Engineer: The target is a bacterial hemerythrin-like domain-containing protein.

Target sequence: MKTEQTYPRYVEWLSAEEMHNASREWLSELRFMKDEHHFYEDLITSFTMQMLEQDKFPENKKVIDAINHSKKRTASLIGEIMKHENELEIMVDGIDQPKEESAYKEEHRRLIAVMNQFIPEYRNLKGQLFGIIKDIRIKEKQSRLIDRK

Starting binder sequence: NDEDLSEEEQRRRAYRGMIRILFSALDEGATPEEFKAQLERFLSAFGVEFSPDFIESIVELYAALR

Modelled complex:
């Protein structure tokens, strides 16, 4: 009894409970990010005039557009994962369905890869937005010191 | 009529209020800790919950802008 004992059971050790817990954690993270996206959208709106006046507006617009795409992707992933949870419930209640179980686990692995890519991507995007807002604040403070009118 | 707003509308109004508090605290020169306290007091009035991680992310933004 060598290593093969774990391979089929290792795939099935990605149990319904483990996949459910992972999906719940993903939803929690994505809902936190949804709040952040909405907050950033309002923050960007508050700085619209200042962003338009910056020399780097074409670069800033790329970051703003990326945040809008990130917001839509967050909402889409929430929907995908909620559907994924509903399918888990059906699969658990169903009679022996090996092909459906395998397809479900394959979709779960795909979502792992998607989430592992999306979260760092979003963190980088947040850093870029923070830099833009910080640059606007610095220039506004400098402008106030120079403007004697 | 704030009491009858959907959860989504309550969250949207909360985001706007948080923005106002952020700028007010920047003008006052509040510490990040004072800003966090102001933010938490404001949000306690809403019928929706925000995670502590979200609150900390907004405080980090404030500290960067200070």

Analyst: Every structure and outcome here reflects a computed view of the interface, not a laboratory measurement.

Engineer: The binder's Tyr15 hydrogen-bonds to target Asp35 and rests against His38 and Phe39, while its Ser57 hydrogen-bonds to target Glu36. Does Y15E+S57A push affinity up or down?

Analyst: Far down, in the prediction, so the starting design remains the reference. Glu15 still meets target His38 but puts a negative charge near Asp35, and Ala57 has no steady contact. Repulsion and the lost hydrogen bonds could both contribute.

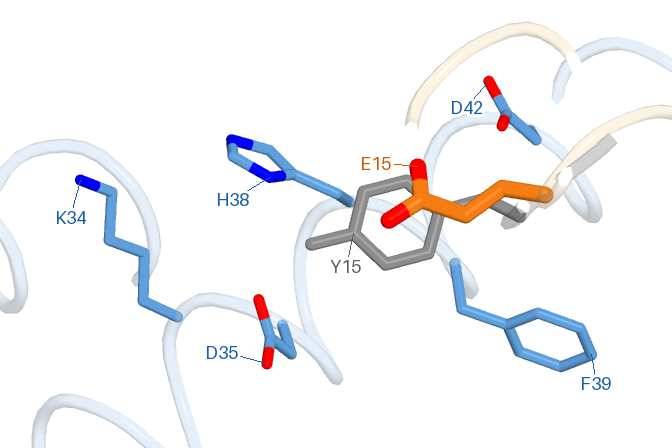
Y15E with target Lys34, Asp35, His38, Phe39 and Asp42, showing the old side chain in gray, the new in orange and target residues in blue. Here and below, any dashes link polar atoms that lie close in one sampled model; a bond that most other predictions lack is treated as absent in the text.

Engineer: Binder Arg11 forms a salt bridge with target Asp35, and Ser51, in a binder loop, grazes target Phe32. Is binding impaired by R11K+S51Y?

Analyst: No, it's predicted to be preserved, and the reference stays. Lys11 keeps the bridge, so either positive side chain seems to serve. Tyr51 only brushes target Arg31 and Asp35, while binder Phe50 loses contact with Asp35.

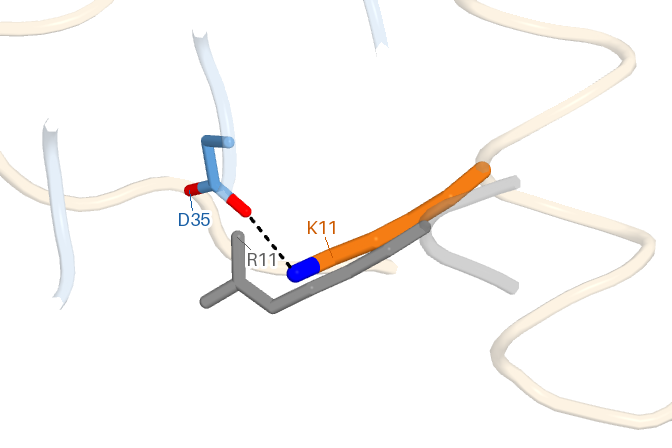
R11K beside target Asp35.

Engineer: Binder Arg16 skims target Asp42, and binder Asp53, in helix 3, lies against target Phe32. Does R16K+D53R improve binding?

Analyst: Yes, predicted binding rises greatly, and this variant becomes the reference. Lys16 forms a salt bridge with target Asp42, while Arg53 pairs with target Glu29 and keeps the Phe32 contact. Both plausibly suit this acidic surface, though their contributions can't be separated.

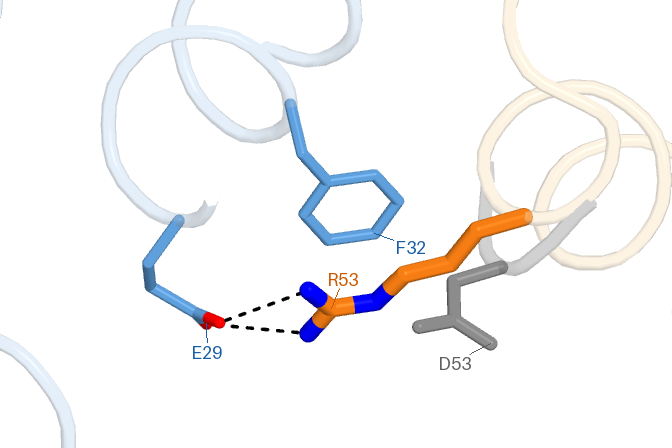
D53R with target Glu29 and Phe32.

Engineer: In binder helix 3, Leu61 contacts target Phe39 and Phe130, and Ala64 just reaches target Lys134. What's L61P+A64W likely to do to binding?

Analyst: Likely diminish it, by the prediction, so neither edit is kept. Trp64 covers target Phe130, Gly131 and Lys134, with a backbone hydrogen bond to Lys134. Pro61 loses target Phe39, however, and binder Lys16 loses its bridge. Proline may disturb the helix enough to outweigh the added packing.

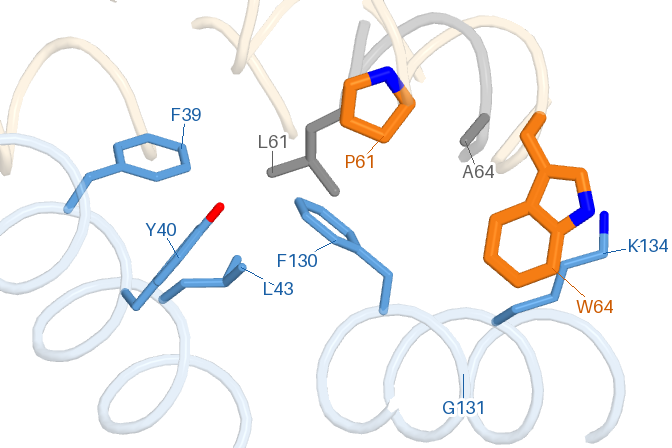
L61P+A64W with target Phe39, Tyr40, Leu43, Phe130, Gly131 and Lys134.

Engineer: Binder Glu8 has no steady partner, while Tyr15 has its hydrogen bond to target Asp35. Which way does E8L+Y15W move affinity?

Analyst: Down, as modelled, and the reference holds. Leu8 finds no partner either. Trp15 keeps target His38 and Phe39 but loses Asp35. The binder also loses its Lys16 bridge and the contact between its Phe23 and target Ser46. The missing polar interactions may explain the decline.

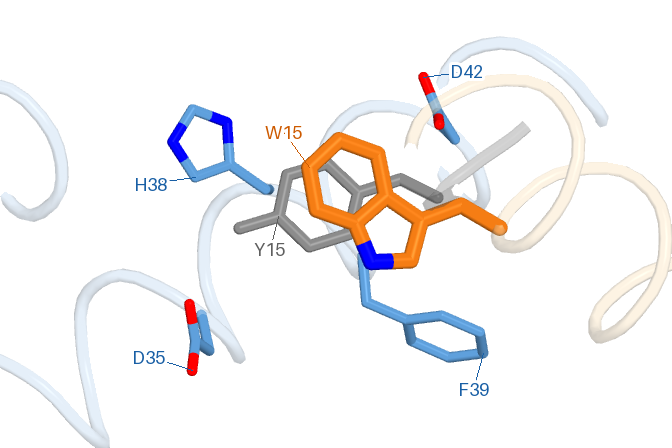
Y15W with target Asp35, His38, Phe39 and Asp42.

Engineer: Binder Met18 sits against target Phe39, and binder Ser57 touches target Phe32 while hydrogen-bonding to Glu36. Does M18F+S57F impair binding?

Analyst: Yes, predicted binding is severely impaired, and both edits are dropped. Phe18 still meets target Phe39, and Phe57 trades the hydrogen bond for packing against target Glu36, Phe39, Tyr40 and Phe130. Salt bridges appear elsewhere, but the binder's Lys16 bridge and Phe50 contact vanish. The added rings may crowd the interface and shift it.

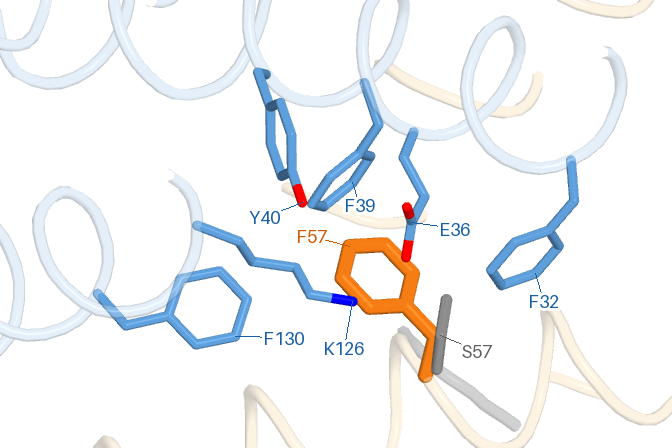
S57F with target Phe32, Glu36, Phe39, Tyr40, Lys126 and Phe130.

Engineer: Binder Ile19 nestles against target Phe39, Asp42 and Leu43, a helical turn from where binder Tyr15 bonds to target Asp35. Does Y15F+I19F make binding better?

Analyst: No, it's predicted to be far worse, leaving the reference unchanged. Phe15 keeps tyrosine's packing but lacks the hydroxyl for the hydrogen bond. Phe19 extends to target Ser46, which binder Phe23 loses, and the binder's Lys16 bridge goes too. The missing hydroxyl, the extra bulk or both could be responsible.

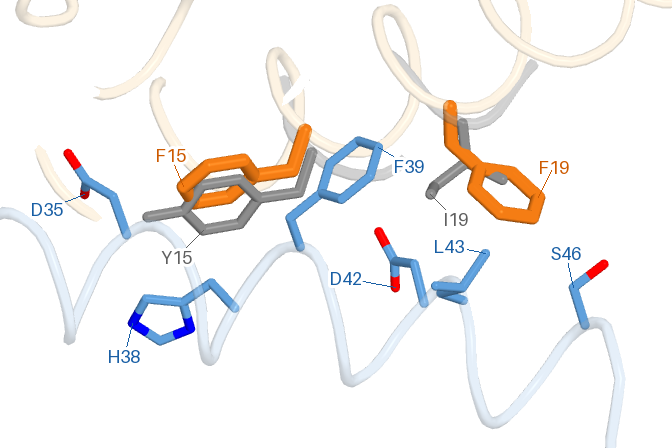
Y15F+I19F with target Asp35, His38, Phe39, Asp42, Leu43 and Ser46.

Engineer: With binder Tyr15 on target Asp35, His38 and Phe39, and binder Ala64 grazing target Lys134, what should Y15R+A64Y do?

Analyst: It's predicted to enhance binding, and both edits enter the reference. Arg15 keeps target His38 and Phe39 and takes over the Asp42 bridge from binder Lys16. Tyr64 lies against target Phe130 and Lys134, with a backbone hydrogen bond to the latter. Elsewhere, binder Asp27 pairs with target Arg137, binder Phe23 gains target Leu43, and binder Leu61 loses target Phe39. Arginine's mix of charge and packing may help, as may the new ring.

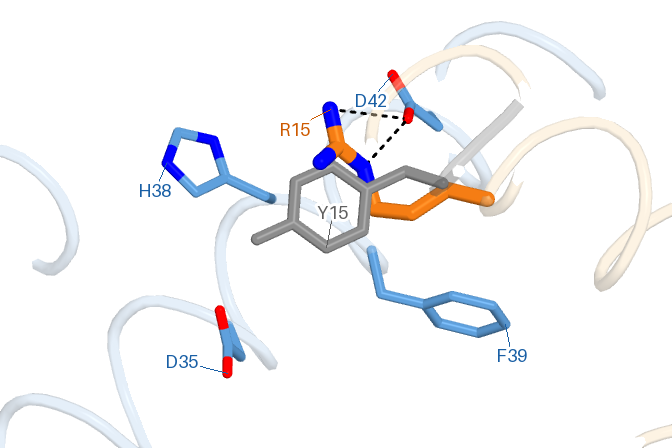
Y15R with target Asp35, His38, Phe39 and Asp42.

Engineer: Binder Asp27 now bridges to target Arg137, and binder Leu61 rests on target Phe130. Does D27S+L61F raise or lower affinity?

Analyst: Neither, it seems from the prediction, so the reference stays. Ser27 has no steady contact, while Phe61 reaches target Leu43, Phe130 and Ile133. Binder Phe23 loses target Leu43, and binder Arg53 nears the like-charged target Arg123. Gains and losses may cancel.

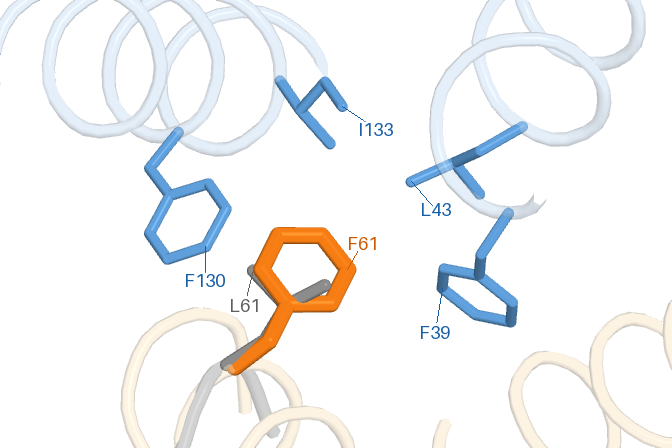
L61F with target Phe39, Leu43, Phe130 and Ile133.

Engineer: Binder Phe54 lies against target Asp35, Glu36 and Phe39, and binder Asp27 has its bridge to target Arg137. Is binding impaired by D27Q+F54W?

Analyst: Yes, the computed binding is weaker, and neither edit is kept. Gln27 loses the bridge, while Trp54 keeps the same neighbours. The previous variant tolerates losing that bridge, so tryptophan's bulk is a suspect, although the contacts don't show a poor fit.

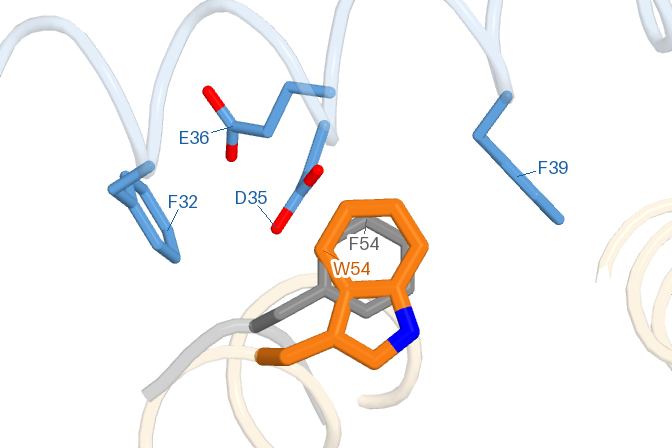
F54W with target Phe32, Asp35, Glu36 and Phe39.

Engineer: The binder's Phe54 and Ile58 both press against target Phe39. Does F54R+I58M bind the target better?

Analyst: No, it's expected to bind far worse, so the reference stands. Met58 keeps target Phe39. Arg54 touches target Phe32 and Phe39 but forms no bridge with Asp35 or Glu36. An unpaired charge among aromatic rings may be costly, though methionine could share the blame.

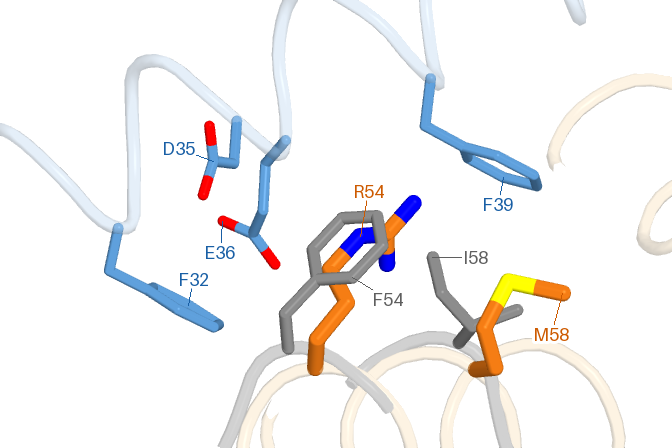
F54R+I58M with target Phe32, Asp35, Glu36 and Phe39.

Engineer: Binder Phe23 contacts target Leu43 and Phe47, and binder Asp27 pairs with target Arg137. What's the likely effect of F23D+D27Y?

Analyst: Likely nothing, going by the prediction, and the reference is retained. Asp23 hydrogen-bonds to target Ser46, and Tyr27 only brushes target Arg144. The new bond may offset the lost packing and bridge, or this end of helix 1 may simply contribute little.

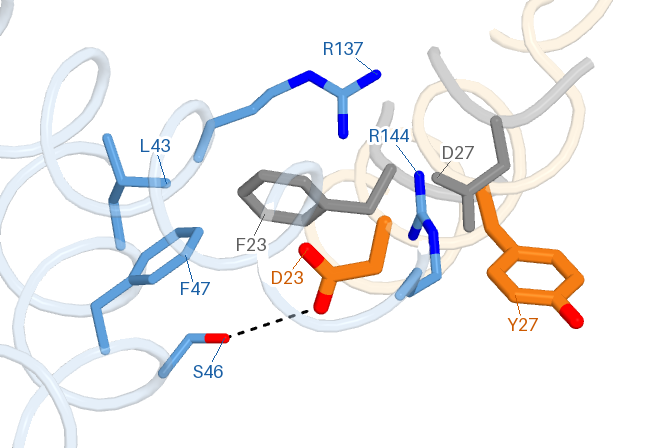
F23D+D27Y with target Leu43, Ser46, Phe47, Arg137 and Arg144.

Engineer: Binder Met18 and Phe54 share target Phe39, with Phe54 also on target Asp35 and Glu36. Would M18R+F54Y send affinity up or down?

Analyst: Sharply down, as predicted, so both edits are discarded. Arg18 keeps target Phe39 and bridges to Asp42, while Tyr54 loses target Glu36. Binder Arg11 loses its bridge, and binder Arg15 comes off target His38 and Phe39. Added polarity may unsettle the packing around Phe39.

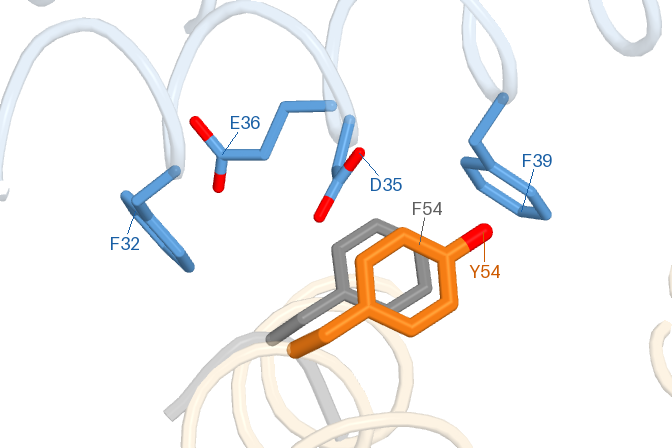
F54Y with target Phe32, Asp35, Glu36 and Phe39.

Engineer: Binder Leu26 leans on target Arg137, and binder Leu61 on target Phe130. Does binding suffer with L26V+L61Y?

Analyst: Yes, it's predicted to weaken, and the reference stays. The shorter Val26 hardly reaches target Arg137, while Tyr61 contacts target Leu43 and Phe130. Since phenylalanine appears tolerated at position 61, the added hydroxyl or the reduced packing at 26 seems a likelier cause than the ring.

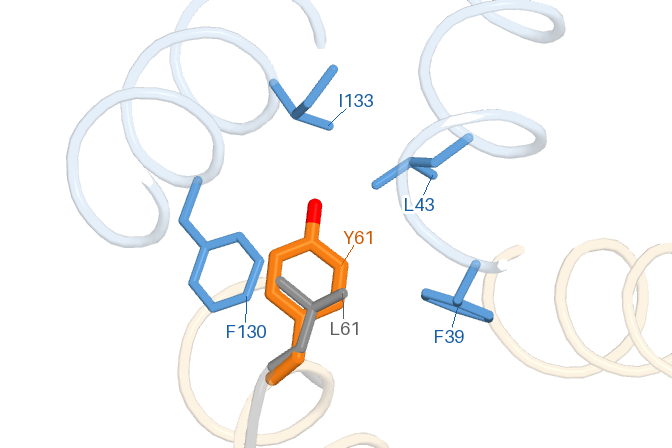
L61Y with target Phe39, Leu43, Phe130 and Ile133.

Engineer: Binder Arg11 bridges to target Asp35, and binder Arg12 grazes target Asp42. Is binding better with R11S+R12M?

Analyst: No, modelled binding stays about the same, so the edits aren't carried forward. Ser11 has no steady contact, and Met12 only skims target Asp42. The bridge from position 11 therefore looks dispensable in this design.

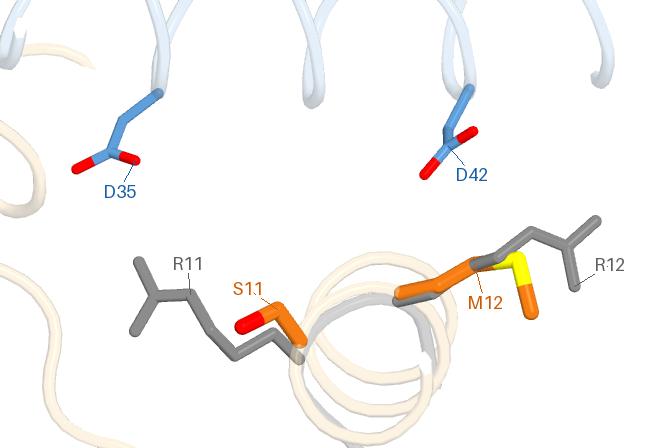
R11S+R12M with target Asp35 and Asp42.

Engineer: Binder Met18 and Ile19 both meet target Phe39, and Ile19 also meets target Asp42 and Leu43. What's M18S+I19M likely to do?

Analyst: Greatly diminish predicted binding, so the reference holds. Met19 keeps isoleucine's partners, but Ser18 scarcely reaches target Phe39, and binder Asp27 loses its bridge. Reduced hydrophobic cover on Phe39 is a plausible cause, although neither edit is seen alone.

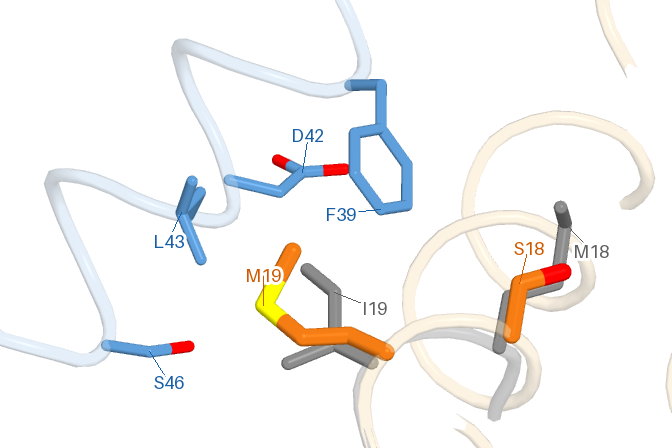
M18S+I19M with target Phe39, Asp42, Leu43 and Ser46.

Engineer: Binder Arg12 lightly touches target Asp42, and binder Phe54 sits on target Asp35, Glu36 and Phe39. In which direction does R12H+F54V push affinity?

Analyst: Neither direction, the prediction suggests, and the reference stays. His12 hydrogen-bonds to target Asp42, while Val54 contacts target Phe32 and Asp35, leaving Glu36 and Phe39. A smaller nonpolar residue may suffice at 54, or the new hydrogen bond may compensate.

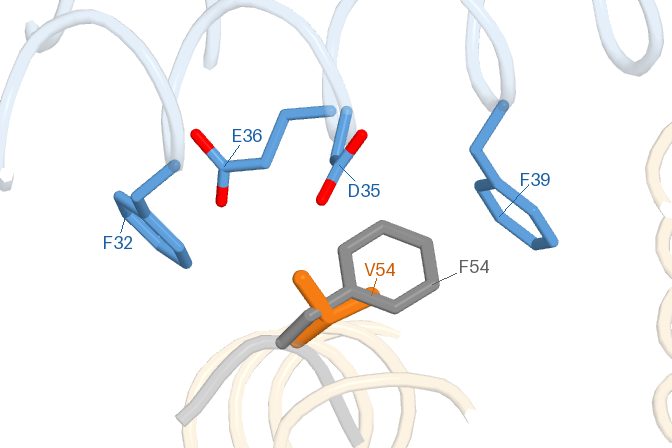
F54V with target Phe32, Asp35, Glu36 and Phe39.

Engineer: Which design is best overall?

Analyst: The one carrying Y15R+R16K+D53R+A64Y. It is predicted to bind far better than the start, and its interface is modelled with confidence.

Final sequence: NDEDLSEEEQRRRARKGMIRILFSALDEGATPEEFKAQLERFLSAFGVEFSPRFIESIVELYAYLR

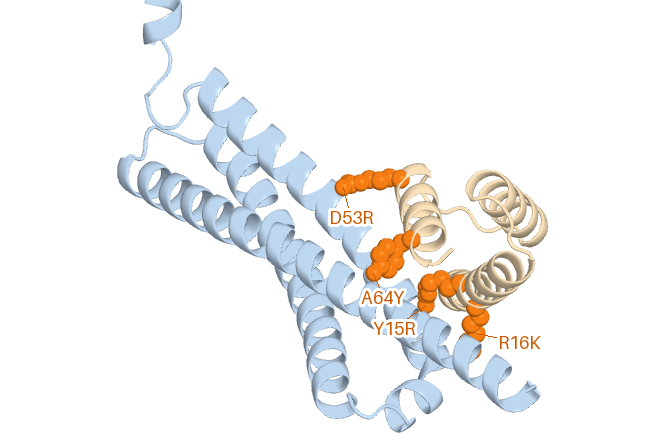
The whole final complex, with the target pale blue, the binder pale orange and side chains that differ from the start as orange spheres.

Engineer: What does this target want from a binder?

Analyst: The predictions favor a nonpolar centre around target Phe39, supplied by binder Met18, Ile19, Phe54 and Ile58. The binder's Leu61, Tyr64 and Leu65 extend that packing across target Phe130, Ile133 and Lys134. Around the centre, they favor partners for the target's acids: long positive side chains at binder position 15 or 16 for Asp42 and at 53 for Glu29, and a small hydrogen-bonding residue at 57 for Glu36. Binder positions 11, 12, 23, 27 and 51 look more forgiving.

Because the edits come in pairs, advice on any single position is an inference. The predictions lean against an acid or a ring without a polar partner at binder position 15, proline within helix 3, and charged or very small residues at 18. They also disfavor arginine or larger rings at 54, and phenylalanine at 18, 19 or 57. Overall, they favor covering target Phe39 without crowding it and pairing charges around that patch.